# Mutating an antibody Fv against Gar1

The target was the H/ACA RNA-protein complex protein Gar1 from a Methanomicrobia archaeon.

Target sequence: MATKGKRLGTVLHVLNDQVIVRSGKLNIKRVLNATVVTAEKQQIGTVYDVFGPVGHPYVSIKVFASVKREELPQMTVFLR

Starting Fv, numbered sequentially along each chain: VH: QVHLQQSGAELMKPGASVKISCKATGYTFFLHNMEWVKQRPGHGLEWLGEIIPVFGTAHYNEKFKGKATFTTDTSSNTAYMQLSSLTSEDSAVYYCSRLGQLRKEYYWGQGTSVTVSS VL: DIVMTQATPSIPVTPGESVSISCRSNKSPDDSEGETERYWFLQRPGQSPRLLIFRDSDRASGVPDRFSGSGSGTAFTLRISRVEAADVGIYFCLQFSDHLNTFGAGTKLELK

Co-folded model of the target and the binder:
Amino acid sequence: MATKGKRLGTVLHVLNDQVIVRSGKLNIKRVLNATVVTAEKQQIGTVYDVFGPVGHPYVSIKVFASVKREELPQMTVFLR
Amino acid sequence: QVHLQQSGAELMKPGASVKISCKATGYTFFLHNMEWVKQRPGHGLEWLGEIIPVFGTAHYNEKFKGKATFTTDTSSNTAYMQLSSLTSEDSAVYYCSRLGQLRKEYYWGQGTSVTVSS
Amino acid sequence: DIVMTQATPSIPVTPGESVSISCRSNKSPDDSEGETERYWFLQRPGQSPRLLIFRDSDRASGVPDRFSGSGSGTAFTLRISRVEAADVGIYFCLQFSDHLNTFGAGTKLELK
Repeated sequence: MATKGKRLGTVLHVLNDQVIVRSGKLNIKRVLNATVVTAEKQQIGTVYDVFGPVGHPYVSIKVFASVKREELPQMTVFLR
Repeated sequence: QVHLQQSGAELMKPGASVKISCKATGYTFFLHNMEWVKQRPGHGLEWLGEIIPVFGTAHYNEKFKGKATFTTDTSSNTAYMQLSSLTSEDSAVYYCSRLGQLRKEYYWGQGTSVTVSS
Repeated sequence: DIVMTQATPSIPVTPGESVSISCRSNKSPDDSEGETERYWFLQRPGQSPRLLIFRDSDRASGVPDRFSGSGSGTAFTLRISRVEAADVGIYFCLQFSDHLNTFGAGTKLELK
């Protein structure tokens, strides 16, 4: 099953080493420790938490130190 | 480790307002939710609503809209709940809490007792 | 709106017994993935609630395996095998939804 590479959502906010994305419905077990990538397949971080409404949750992501965080706002990101 | 530390007990007169606090540590407060829950003897637990500091707006249980107001101070990682126009029905223990860690953890403050005298 | 019903307000038990605590909602949590957002909590006297079960059947950290959860349709159940004195307290169910988190009224587990 091709569950990896699924669109996660658009980056709404960045603070320090974390970003927040508003997503569609998620399978929480599949996002545990999941790696997040850009459309260009650049790895940007891992899922840290999921909260808010069940059908349209917020996802926080811990961003890798090598990533230029100032470029992430409004970017669409994906589950690898 | 997530820790939620609430302010102390409040003894209030009817008609007054009260503001209780919840200081959060162990996660990125600005980006994540904080919830509030009311507990009266014999009434179980009632969810009052939540706030996500970065967005600044709260989502309230309609039953408590106008009664409770949520705010935050991100410089001190502290959430606040104000209860207005107090009556005896507002006498309860109030918790700050959050469902987190991929919805497999539920963190609770120690509770704040509010007593409204007649 | 979601209404959560715990029909039994109190269950007297003897240590060593097994017990089931039930919760029923007016709105099914079933969706295309079968994923549920249903939770069980224990509140001992004078304490904050403690999470026991998340997503119907998964045990929270530090919860013994004698606690188990299951769900079917609008009903879900907490089962406690070999009840101990330390299990005394009030058990709450919760269903998480888009607009409102709703707790049940609680079921008190008490020693005979």

All structures and effects on binding were computed from predictions of the interface, not measured.

## Trial 1: heavy L31Q

Heavy Leu31 in CDR-H1 rested against target Leu15 and Gln18. With L31Q, the design ranked far worse, and the starting sequence remained the baseline. The mutant could not be placed reliably on the target, so its contacts were unknown. A polar amide was probably a poor substitute for leucine beside target Leu15.

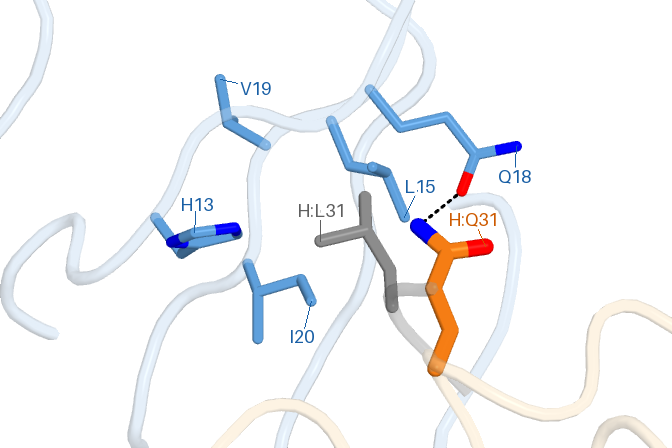
Heavy L31Q near target Leu15, Gln18 and Ile20, with the old side chain gray, the new one orange and target residues blue. Only one of the repeated predictions is pictured each time, with dashes for its possible hydrogen bonds; some don't hold up in repeat predictions, and the text doesn't count them.

## Trial 2: heavy H32Y and G100S

Heavy His32 in CDR-H1 touched target Tyr48, Phe51 and Ser60, hydrogen bonding to the serine, while heavy Gly100 in CDR-H3 only grazed target Asp49. Together, H32Y and G100S improved the modelled interface, and both entered the baseline.

Heavy Tyr32 kept the Phe51 and Ser60 contacts and added a hydrogen bond to target Gln18. Heavy Ser100 bonded to target Asp49. Nearby, heavy Gln101 reached target Ile28, while heavy Leu102 lost its packing against target Leu32 and Asp49. Both new hydroxyls found polar partners, a plausible source of the gain, but their contributions could not be separated.

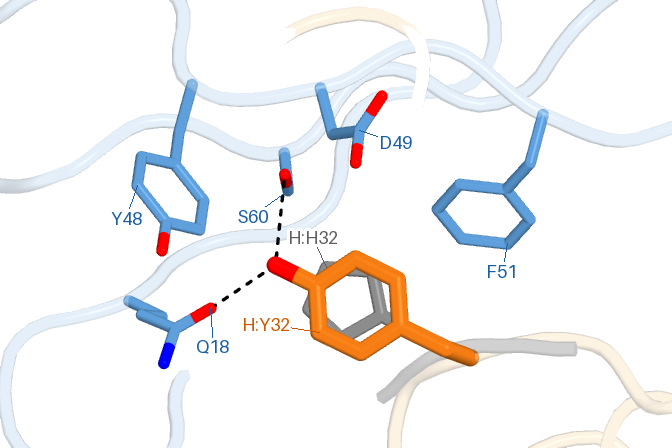
Heavy H32Y among target Gln18, Tyr48, Phe51 and Ser60.

## Trial 3: light E35Y

In the new baseline, light Glu35 in CDR-L1 lay against target Lys25. E35Y was computed to be roughly neutral and was not kept. The tyrosine bonded to the backbone of target Leu26 and touched Asn27 and Ile28, while light Asp30 formed a salt bridge with target Lys25. These contacts may simply have replaced one adequate arrangement with another.

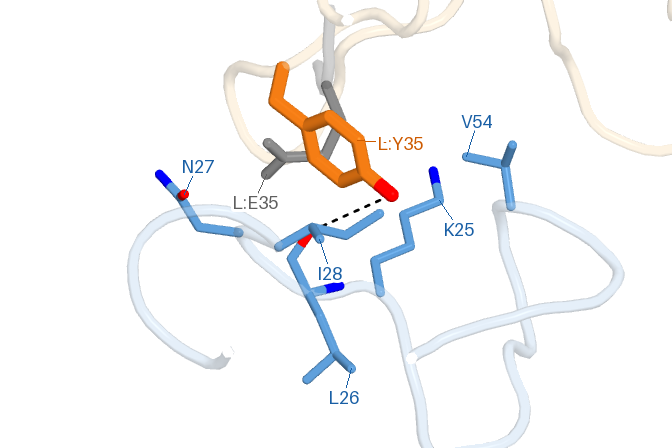
Light E35Y beside target Lys25, Leu26, Asn27 and Ile28.

## Trial 4: heavy T57E

Heavy Thr57 in CDR-H2 had no consistent target partner. The calculation strongly disfavored T57E, and threonine stayed. The glutamate hydrogen bonded to target Tyr58, while heavy Gln101 lost touch with target Ile28. The new bond may not have repaid the cost of drawing a charged group out of water.

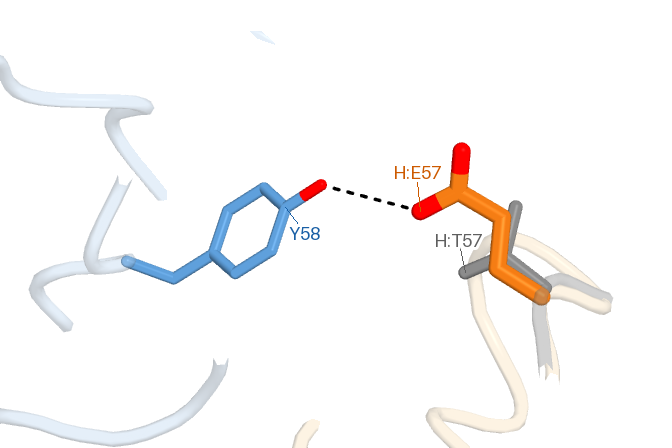
Heavy T57E next to target Tyr58.

## Trial 5: heavy Q101R

Heavy Gln101 in CDR-H3 contacted target Ile28 and Leu32 and made a backbone hydrogen bond to target Asp49. Q101R ranked about level with the baseline, which was retained. Arginine preserved that bond and leaned on target Val50, while heavy Leu102 gained packing with target Val31, Asp49 and Val50. A backbone bond needs no particular side chain, which may explain the tolerance.

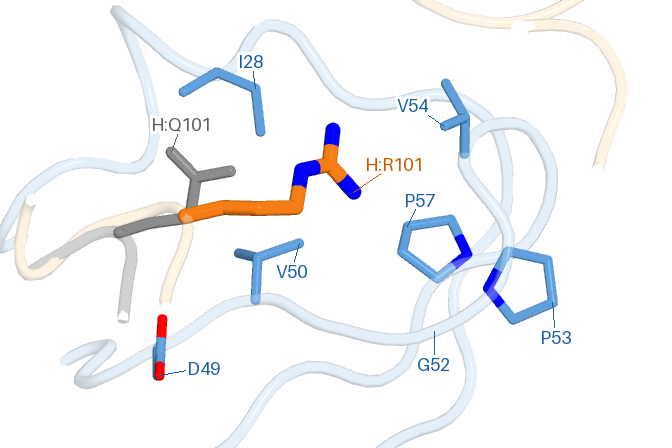
Heavy Q101R with target Ile28, Asp49 and Val50.

## Trial 6: heavy R103L

Heavy Arg103 in CDR-H3 hydrogen bonded to target Tyr48. The modelled interface deteriorated with R103L, so the mutation was dropped. Leucine found no lasting contact, and heavy Leu102 lost its backbone bond to target Asp49. The long, polar arginine may have helped hold this loop against the target strand.

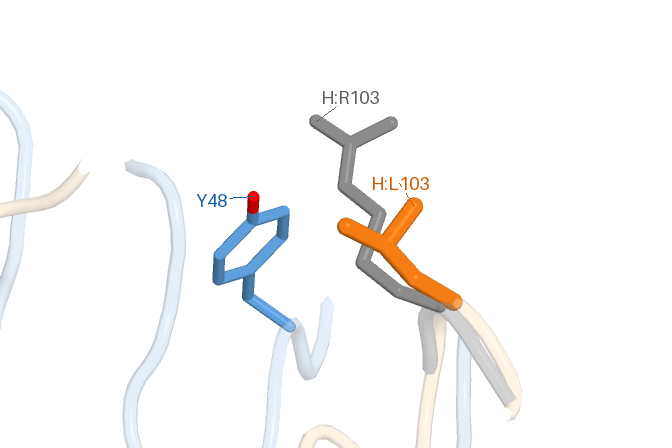
Heavy R103L near target Tyr48.

## Trial 7: heavy Y32Q

Heavy Tyr32 hydrogen bonded to target Gln18 and Ser60 and sat against Phe51 and Ser60. Y32Q was expected to hurt binding, leaving the baseline unchanged.

Glutamine only brushed target Gln18, Tyr48, Asp49 and Phe51. Heavy Thr28 also lost its bond to target Gln18, and the CDR-H3 contacts shifted. Although glutamine can form hydrogen bonds, it apparently lacked the reach and flat packing surface of tyrosine.

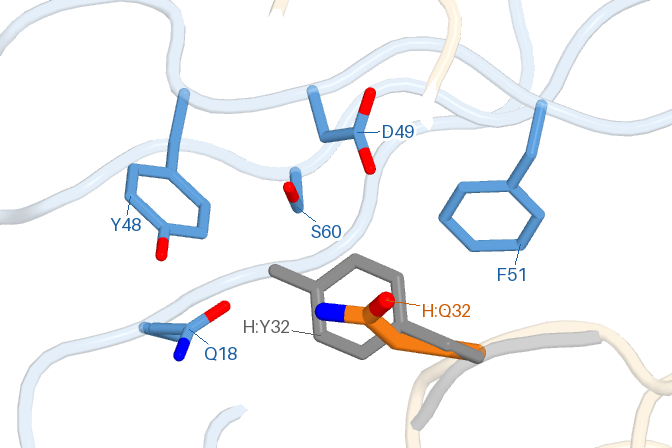
Heavy Y32Q among target Gln18, Tyr48, Asp49, Phe51 and Ser60.

## Trial 8: heavy Y32W

Y32W replaced the same heavy tyrosine, the partner of target Gln18, Phe51 and Ser60, with another aromatic residue. It was computed to be highly unfavorable and was discarded. No dependable binding geometry emerged. Tryptophan is bulkier and has no hydroxyl, so the result suggested that ring size and polar group placement mattered beyond aromatic character alone.

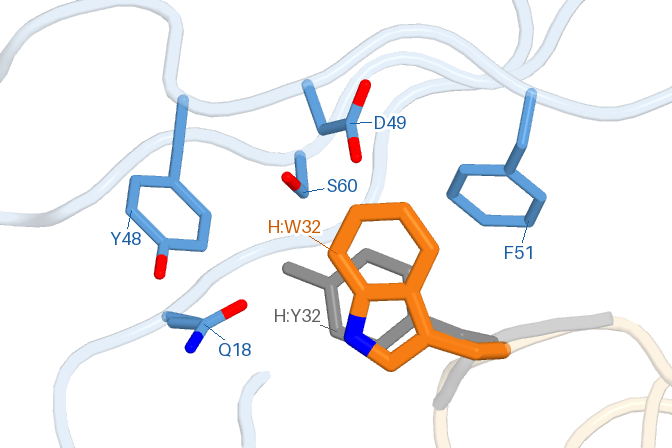
Heavy Y32W with target Gln18, Phe51 and Ser60.

## Trial 9: heavy F55P

Heavy Phe55 in CDR-H2 nestled against target Leu12, Ile20 and Tyr58. F55P ranked far worse, and phenylalanine was retained. The prediction gave no trustworthy arrangement of the complex. Proline probably could not cover this hydrophobic patch on the target strands, and its constrained backbone may also have distorted the loop.

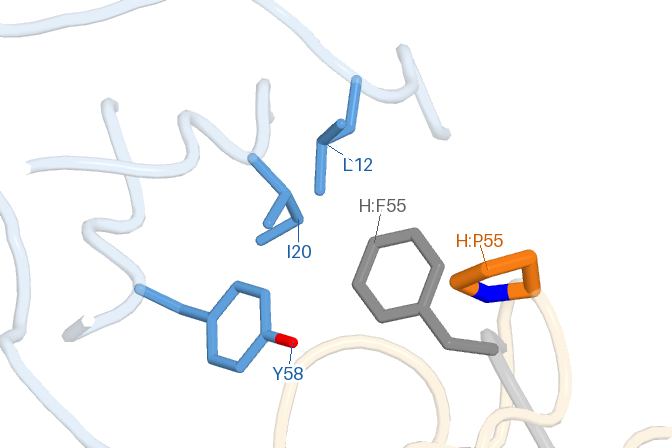
Heavy F55P facing target Leu12, Ile20 and Tyr58.

## Trial 10: light P29L

Light Pro29 in CDR-L1 made no persistent contact with the target. P29L was favored by the calculation and joined heavy H32Y and G100S in the baseline. Leucine made no persistent contact either, so contacts did not explain the gain. Removing proline may have let the loop settle differently.

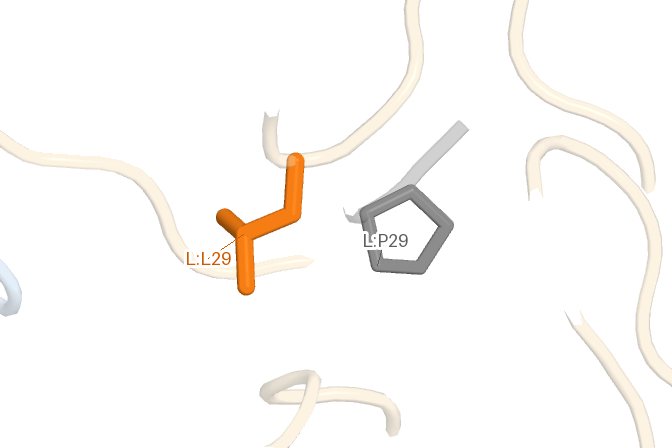
Light P29L, with no target residue close enough to be drawn.

## Trial 11: heavy T57E

Heavy Thr57 still lacked a regular target partner when T57E was tried on the updated baseline. Again the modelled interface deteriorated sharply, and the mutation was rejected. This time glutamate formed a salt bridge with target Arg22 as well as the bond to target Tyr58. These contacts did not account for the loss, though the cost of partly burying a charge remained a possible cause.

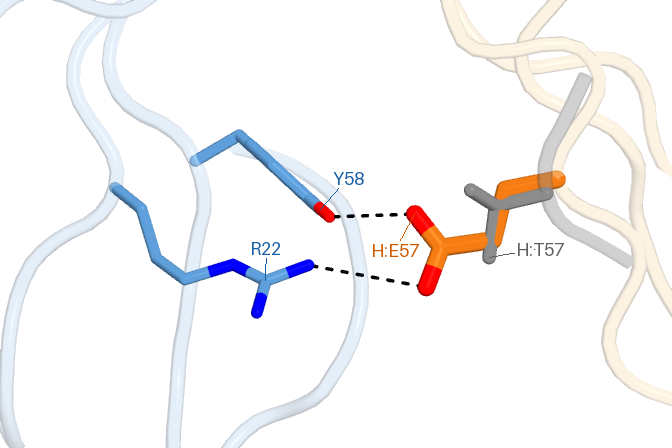
Heavy T57E near target Arg22 and Tyr58.

## Trial 12: heavy T28N

Heavy Thr28 in CDR-H1 hydrogen bonded to target Gln18. T28N ranked worse and was not carried forward. Asparagine lost that bond and only skimmed target Leu15. Its amide perhaps could not reproduce the geometry of the threonine hydroxyl.

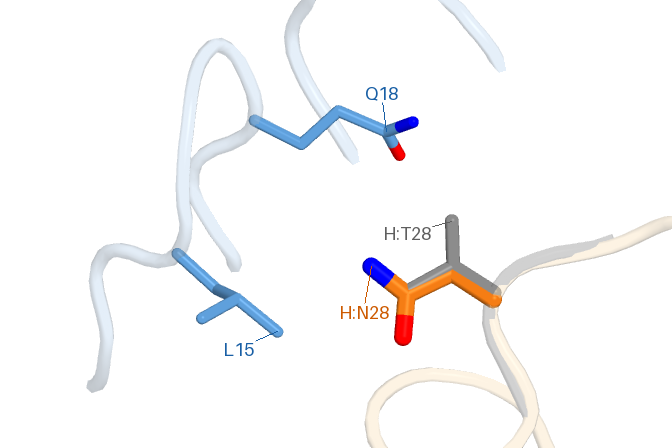
Heavy T28N beside target Leu15 and Gln18.

## Trial 13: heavy L102A

Heavy Leu102 in CDR-H3 pressed against target Tyr48 and made a backbone hydrogen bond to target Asp49. L102A was expected to help binding and became part of the baseline.

Alanine touched both target residues, although the backbone bond disappeared, as did the bond from heavy Thr28 to target Gln18. A smaller side chain may have fitted the strand more comfortably, enough to outweigh those losses.

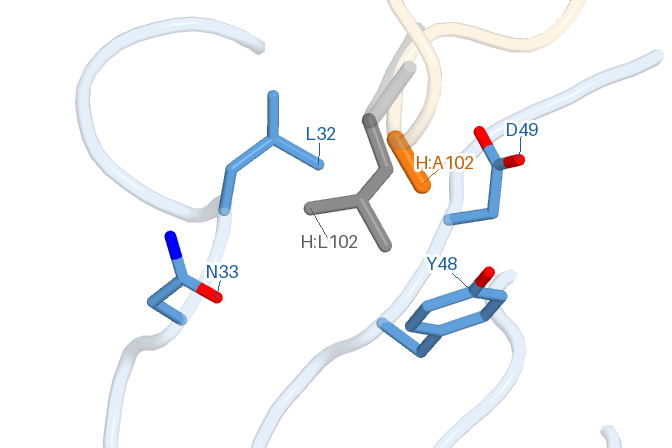
Heavy L102A with target Leu32, Asn33, Tyr48 and Asp49.

## Trial 14: light D31S

Light Asp31 in CDR-L1 lay against target Lys25 and formed a salt bridge with it. D31S left the ranking essentially unchanged, and aspartate stayed. Serine had no stable target contact, while heavy Thr28 regained its bond to target Gln18. Either these changes offset each other, or the salt bridge contributed little, as is common for charge pairs exposed to water.

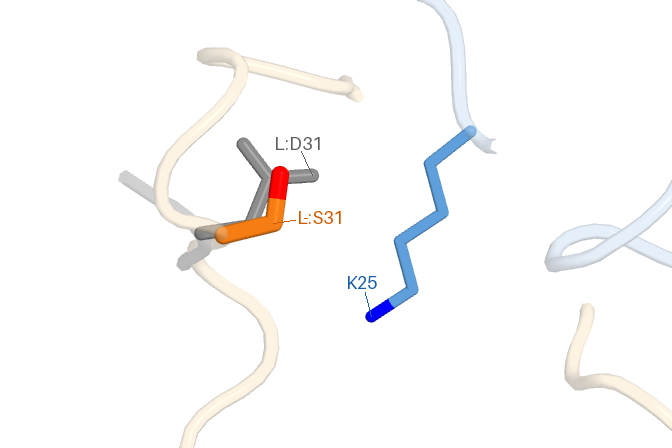
Light D31S next to target Lys25.

## Trial 15: heavy Q101R

Heavy Gln101, now beside heavy Ala102, still touched target Ile28 and Leu32 and bonded through its backbone to target Asp49. The calculation neither favored nor disfavored Q101R, so the baseline stood. Arginine kept those contacts and added a bond to the backbone of target Val50. Meanwhile, light Arg55 lost target Ile28, and light Asp98 lost its bond to the backbone of target Gly55. The gains and losses may have cancelled.

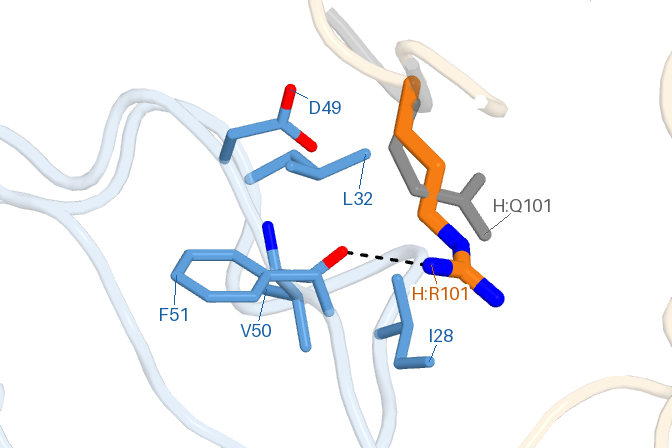
Heavy Q101R among target Ile28, Leu32, Asp49 and Val50.

## Final design

The best design carried heavy H32Y, G100S and L102A with light P29L. It ranked far better than the start, and its interface was predicted with confidence.

Final sequence: VH: QVHLQQSGAELMKPGASVKISCKATGYTFFLYNMEWVKQRPGHGLEWLGEIIPVFGTAHYNEKFKGKATFTTDTSSNTAYMQLSSLTSEDSAVYYCSRLSQARKEYYWGQGTSVTVSS VL: DIVMTQATPSIPVTPGESVSISCRSNKSLDDSEGETERYWFLQRPGQSPRLLIFRDSDRASGVPDRFSGSGSGTAFTLRISRVEAADVGIYFCLQFSDHLNTFGAGTKLELK

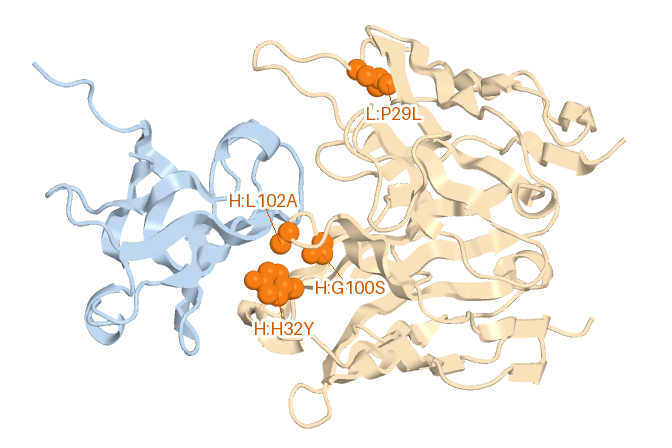
The final complex, with the target pale blue, the binder pale orange and side chains that differ from the start as orange spheres.

## What the predictions favored

The heavy chain carried most of the modelled interface. Heavy Phe30, Leu31, Ile52 and Phe55 covered a largely hydrophobic face that included target Leu12, Leu15, Ile20, Phe51 and Tyr58. The predictions favored nonpolar bulk at heavy positions 31 and 55. At heavy position 32 they preferred tyrosine, which combined packing against target Phe51 with hydrogen bonds to target Gln18 and Ser60.

Around target Asp49, the favored CDR-H3 offered a salt bridge from heavy Arg98, a hydrogen bond from heavy Ser100, a backbone bond from heavy position 101 (glutamine or arginine) and a small side chain at heavy position 102. Heavy Thr28 and Arg103 outranked their replacements, although neither held a steady contact in the final model. In the light chain, positions 31 and 35 tolerated the mutations tried, and leucine was preferred to proline at position 29.

The calculations argued against heavy L31Q, Y32Q, Y32W, F55P and T57E. Extra contacts alone were a poor guide, since glutamate at heavy position 57 gained polar partners and was strongly disfavored both times.